# Designing a nanobody against a Devosia MmcQ/YjbR protein

The target is an MmcQ/YjbR family DNA-binding protein from an unclassified Devosia.

Target sequence: MSEPIAARTDFSRVYTLAQAALSDEIMVKEGIAGPCIAYHDQIIAELRETGLLWLKCPADQKVLLLDISPDIYFETDELVGQDGVFIRMTTITDQELALRLSDALASSRRPLSRE

Starting nanobody sequence: QVQLQESGGGLVQAGGSLTLSCAVSGLTDRVVVMGWFRQAPGKEREFVAAILRSFDVTYYTDSVKGRFTISRDNAKNTVFLQMNSLKPEDTAVYYCAAAEVVNINSPPSESQYDYWGQGTQVTVSS

Computed backbone of the complex, before any changes:
């Protein structure tokens, strides 16, 4: 497959994985840049462009992802020091994406810091 | 504001088919889901089908699965309900509705829909 189908296919993948991996507390809505999933008022993931997913991720926790898997995770200058990380959807497996979605939900339900 | 206009209702014999259309206009930027509800005489309005605006996810109530198909034409901001194998029990006023939020695992409840059409009558004769 030399070319992926449009952004709709990418978000359908996110939607299906979130249905399987997350509780029924998740809402789908249209975000500023594209379709997104949210927990209450907190956006967990948002499709920004074809193949590009923004994922909620605490700023201190994304450092490891960026270091270990730079072919999957990256940040723009605007995200440095902020919560959130970009995912290259063509490189991430479904299993890993489901795990990241679960982590993002968990981060949304409780404080980021440990005591 | 969002405005919804249904069309395509009418009288049809049992076993027949009918296509409903819903034209969407106005400030549609936040609309994430379009759906169809129906209300039979003396009954509460019930969910029929919904489709997400931006991607291929659909919901159906059990009684219409396999018989009804919801679809959309994004270029025309129009949503369709193809109704096949119609039964007298499908007789109702059908309403188009739009919502800005939908639960990932269930169709939105009636109270979550922000915008409503005026309804179109479908009558299925035996």

All structures and binding effects described here are computed, and none is measured.

## CDR1 and CDR3 at the target's strand

The first design makes V32G in the binder's CDR1, where valine rests against target V28 and K29. The variant shows greatly reduced predicted binding compared with the starting sequence. It cannot be placed reliably on the target, perhaps because glycine both removes the whole side chain and loosens the loop.

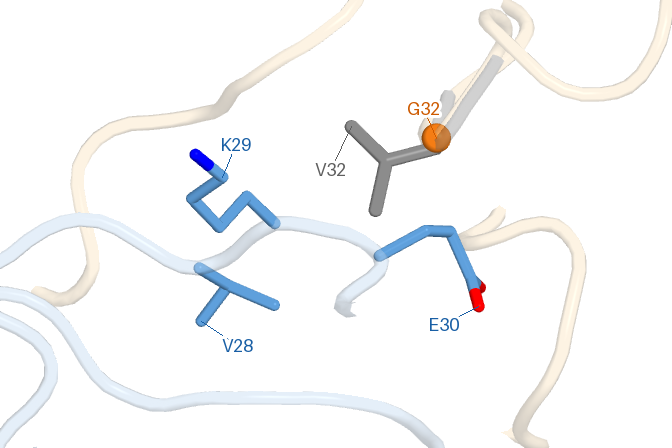
V32G is shown near target V28, K29 and E30, with the old side chain gray, the new one orange and target residues blue. In every panel, a dashed line is a polar contact in that particular model; some don't hold up in repeat predictions, and the text doesn't count them.

V102T changes a CDR3 residue whose backbone hydrogen-bonds to that of target V28. With it in place, predicted binding is far weaker than for the parent sequence, the best design so far. No dependable bound structure emerges. Threonine is shaped much like valine, so its hydroxyl may be costly to bury here.

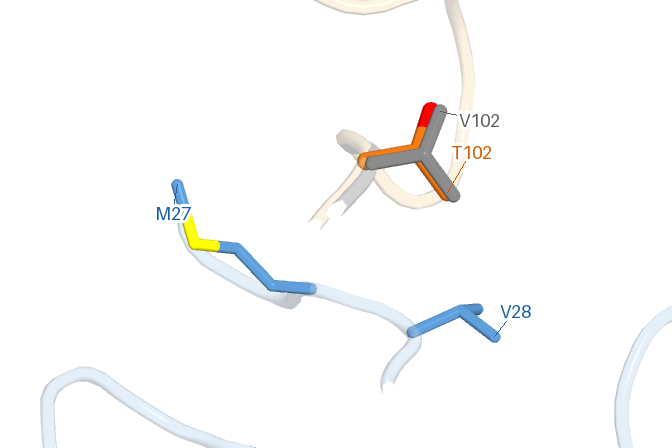
V102T is shown beside target M27 and V28.

## The flanks of the site and the surface around target M27

D56F replaces a CDR2 aspartate that only grazes target S12. Its predicted effect is to weaken binding. The phenylalanine lies against target R8, but a bulky nonpolar ring may suit this polar edge less than a small polar residue does.

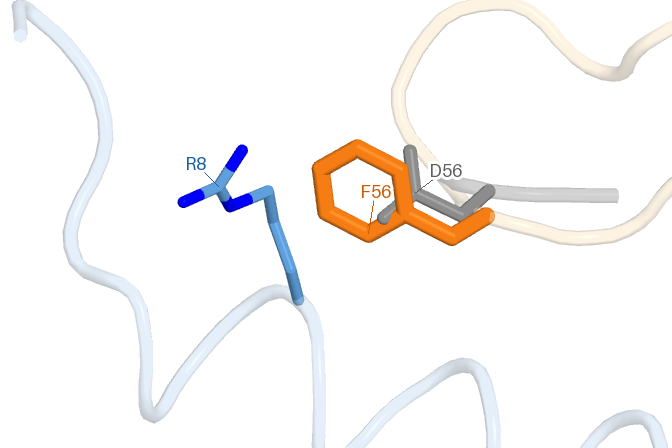
D56F is shown beside target R8.

N103P alters a CDR3 residue that leans on target M27. Following this substitution, the binder is expected to bind more tightly, and it becomes the parent sequence. Proline keeps the M27 contact and may hold the loop in its binding shape by restricting the backbone. Contacts alone do not explain the gain: binder S54 and Y59 lose hydrogen bonds to target E30 and Y15, respectively, and binder F55 leaves target P35.

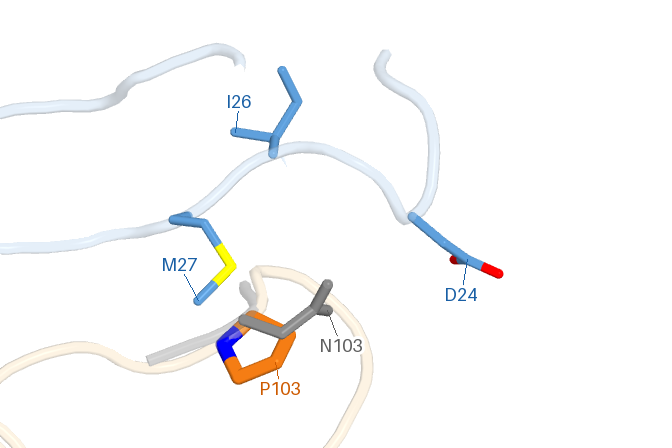
N103P is shown with target D24, I26 and M27.

R30L replaces a CDR1 arginine that just brushes target E30. The design is predicted to roughly match the parent sequence, which is retained. Leucine makes equally little contact, suggesting that neither side chain contributes much.

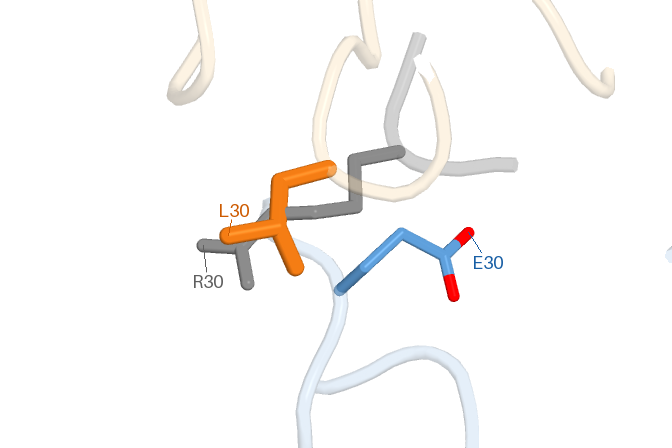
Binder R30L is shown near target E30.

V101A shortens a CDR3 side chain that now sits against target K29. The variant shows improved predicted binding and is carried forward. Alanine contacts both target M27 and K29, so the smaller residue may let the loop settle more comfortably against the strand.

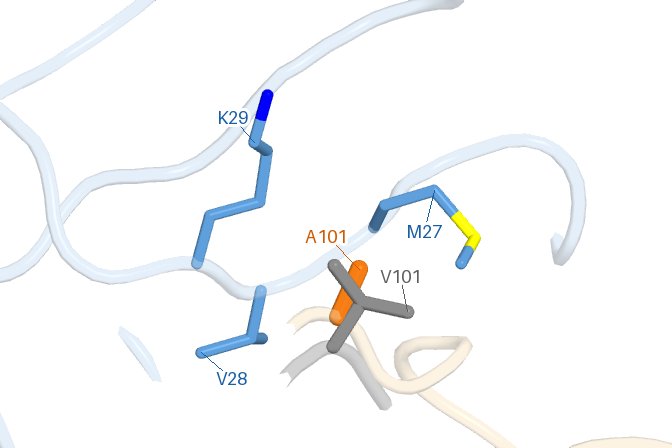
V101A is shown with target M27, V28 and K29.

## Between target V28 and Y15

V102M returns to the binder valine that pairs its backbone with target V28 and now also nestles against it. With methionine in place, modelled binding is weaker than for the parent sequence. The backbone hydrogen bond survives, but the packing is lost. Valine may fit because it is both nonpolar and branched near the backbone, whereas methionine and threonine each offer only one of those traits.

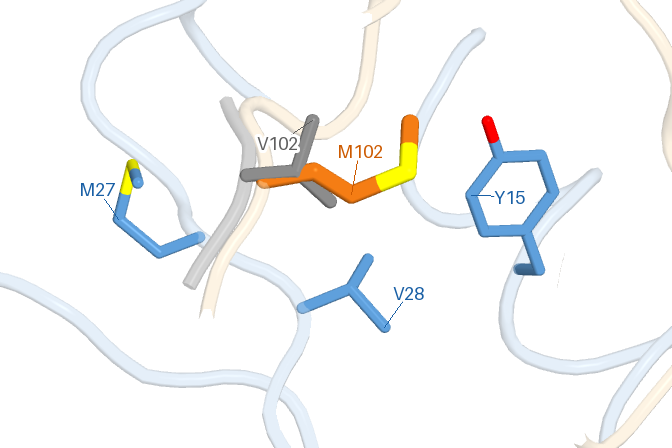
V102M is shown with target Y15, M27 and V28.

V32Y puts an aromatic ring where the binder's valine now touches target K29 and E30. Its computed effect is to weaken binding sharply. The contacts do not explain this: tyrosine keeps both neighbors and adds target V28, while binder R53, S54 and Y59 gain contacts too. The large ring may fit only at the cost of strain.

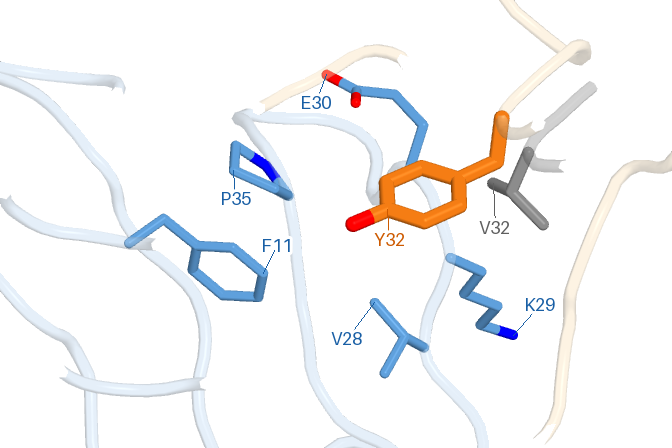
V32Y is shown with target F11, V28, K29, E30 and P35.

V57Y enlarges a CDR2 residue that rests on target Y15. Following this substitution, the binder is expected to bind less tightly than the parent sequence. Tyrosine keeps that contact and hydrogen-bonds to target Q19. Other contacts appear too, but binder I104 loses its backbone hydrogen bond to target Y15, so the extra bulk may disturb the seating of CDR3.

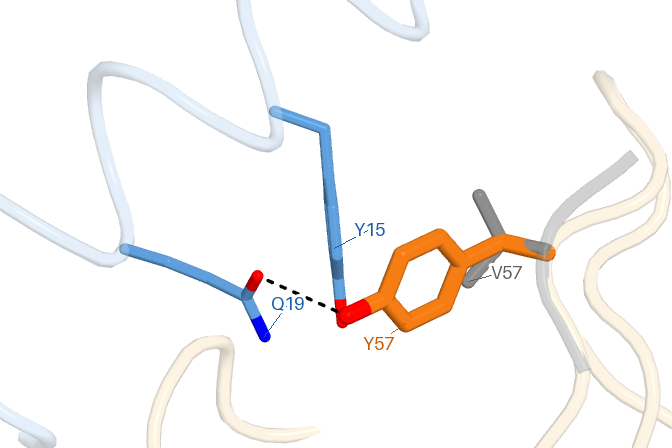
V57Y is shown with target Y15 and Q19, with the old binder overlaid on the new pose.

I104A trims a CDR3 residue nestled among target Y15, A18, Q19 and I26, its backbone hydrogen-bonding to Y15, Q19 and the backbone of I26. The parent sequence is predicted to be by far the better binder. The variant has no reliable placement, suggesting that isoleucine's nonpolar bulk anchors the loop and positions those hydrogen bonds.

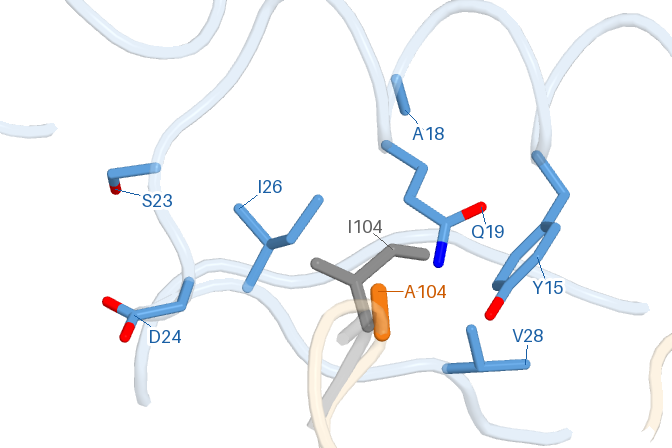
I104A is shown among target residues including Y15, A18, Q19 and I26.

L52I moves the branch point of a CDR2 side chain lying against target Y15. The variant shows reduced predicted binding. Isoleucine scarcely reaches Y15, and although binder Y59 gains a hydrogen bond to it and binder I104 meets target V28, these apparently do not make up for the lost packing.

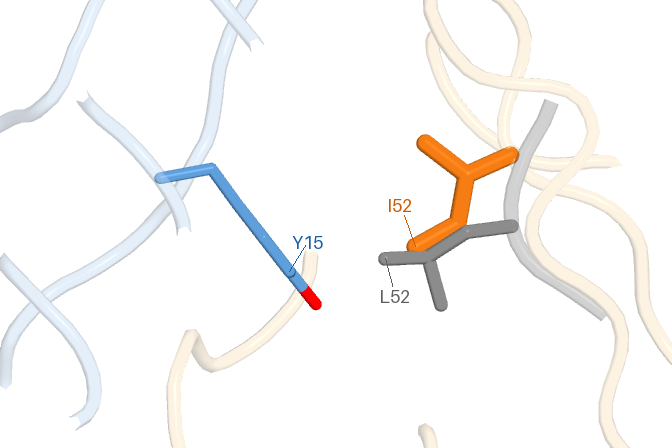
L52I is shown beside target Y15.

L52F replaces the same leucine, next to target Y15, with an aromatic residue. With it in place, predicted binding is stronger, and this design becomes the parent sequence. Phenylalanine spans target Y15 and V28, probably filling the space between helix and strand better than leucine or isoleucine. Binder V32 and F55 also regain contact with target V28, and binder S54 again hydrogen-bonds to target E30.

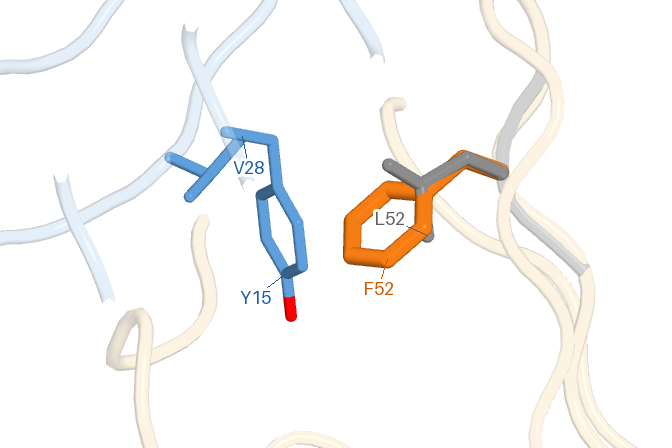
L52F is shown with target Y15 and V28, with the old binder overlaid on the new pose.

## Around target E30 and the helix near S12

V32A shrinks the binder valine that now contacts target V28, K29 and E30. This leaves predicted binding about as it is, and the valine stays. Alanine retains only the K29 contact. A small side chain seems sufficient here, although glycine and tyrosine were tested in earlier parent sequences, so the comparison is imperfect.

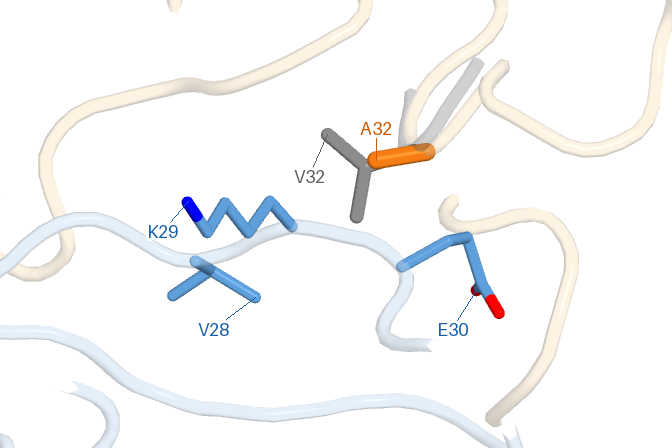
V32A is shown with target V28, K29 and E30.

D29F replaces a CDR1 aspartate that hardly meets target E30. The binder is expected to bind about as tightly as the parent sequence, and the substitution is not kept. The ring remains just as peripheral, which probably explains the lack of effect.

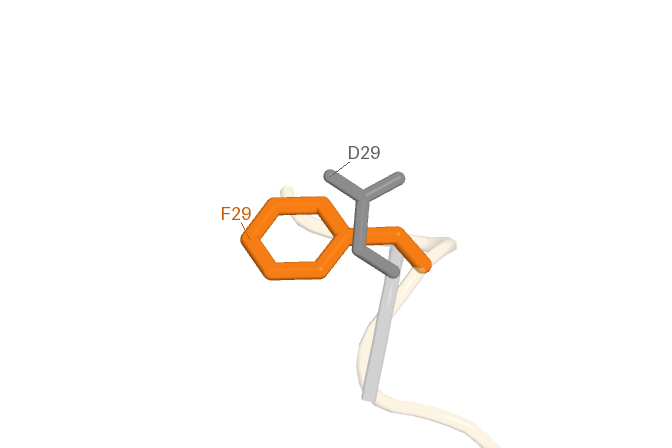
D29F is shown with no target residue near enough to draw.

R53I removes a CDR2 arginine that lies against target E30 and forms a salt bridge with it. The design is predicted to roughly equal the parent sequence, which stands. Isoleucine only skims target E3, and binder V57 loses contact with target S12. The salt bridge may be worth little, as often happens when water competes for the charges.

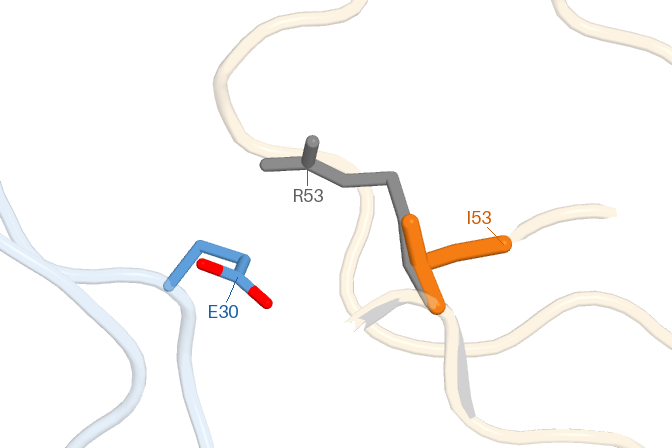
R53I is shown near target E30.

F55G removes a CDR2 ring surrounded by target F11, S12, Y15, V28 and P35. The variant shows greatly reduced predicted binding. Glycine makes no lasting contact, and binder S54 loses its hydrogen bond to target E30. The likely cause is an emptied, largely nonpolar pocket, possibly compounded by a looser loop.

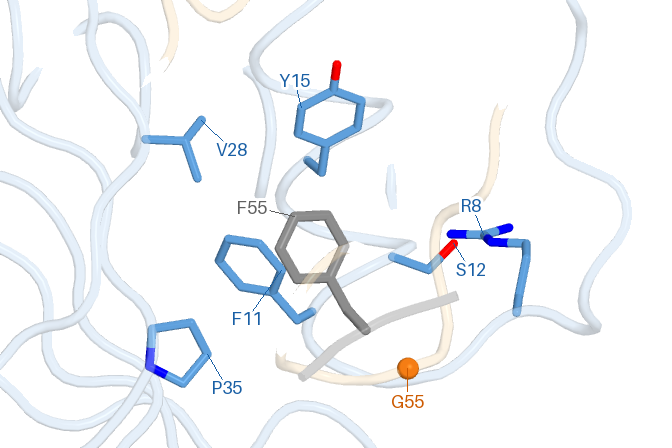
F55G is shown with target R8, F11, S12, Y15, V28 and P35.

D56S revisits the binder aspartate that lightly touches target S12. With serine in place, predicted binding is about the same as for the parent sequence, which is retained. Its backbone hydrogen-bonds to target D10 without evident benefit. Taken with D56F, this suggests that being small and polar matters more here than being charged.

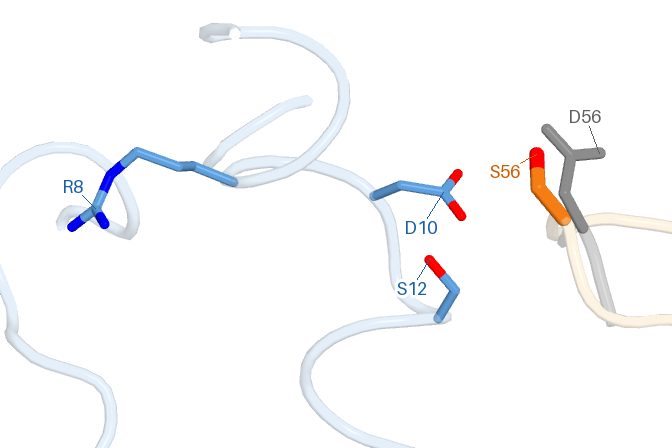
D56S is shown with target R8, D10 and S12.

## The interface as a whole

The best design carries L52F/V101A/N103P. It is predicted to bind far better than the starting nanobody, and its interface is modelled with confidence.

Final sequence: QVQLQESGGGLVQAGGSLTLSCAVSGLTDRVVVMGWFRQAPGKEREFVAAIFRSFDVTYYTDSVKGRFTISRDNAKNTVFLQMNSLKPEDTAVYYCAAAEAVPINSPPSESQYDYWGQGTQVTVSS

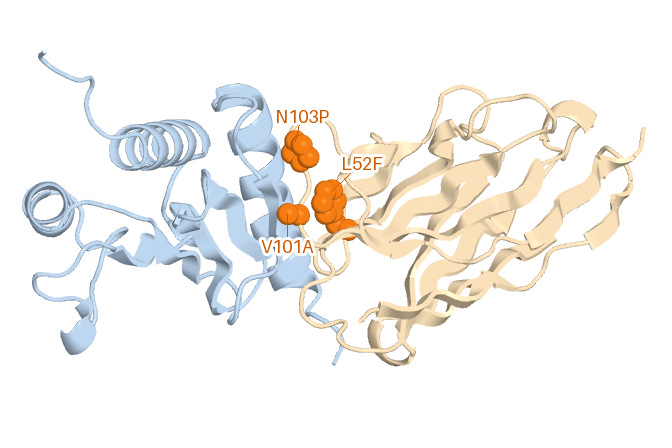
The final complex is shown with the target pale blue, the binder pale orange and the side chains changed by L52F/V101A/N103P as orange spheres.

The predictions favor a binder that covers the nonpolar surface around target Y15 and V28. Binder F55 and I104 appear to be the main anchors and call for large hydrophobic side chains, while phenylalanine at binder position 52 bridges helix and strand. In CDR3, the favored arrangement is a small alanine at 101, a nonpolar, branched valine at 102 and a rigid proline at 103, alongside backbone hydrogen bonds to target I26 and V28. Binder position 32 suits valine or alanine, 57 a compact valine, and 56 a small polar residue. Positions 29, 30 and 53 tolerate the hydrophobic replacements tried but gain nothing evident from them.

The predictions argue against trimming the binder's anchors, placing glycine at 32, using isoleucine at 52, making 102 polar or longer, or adding aromatic bulk at 32, 56 or 57, even when the larger residue makes new contacts.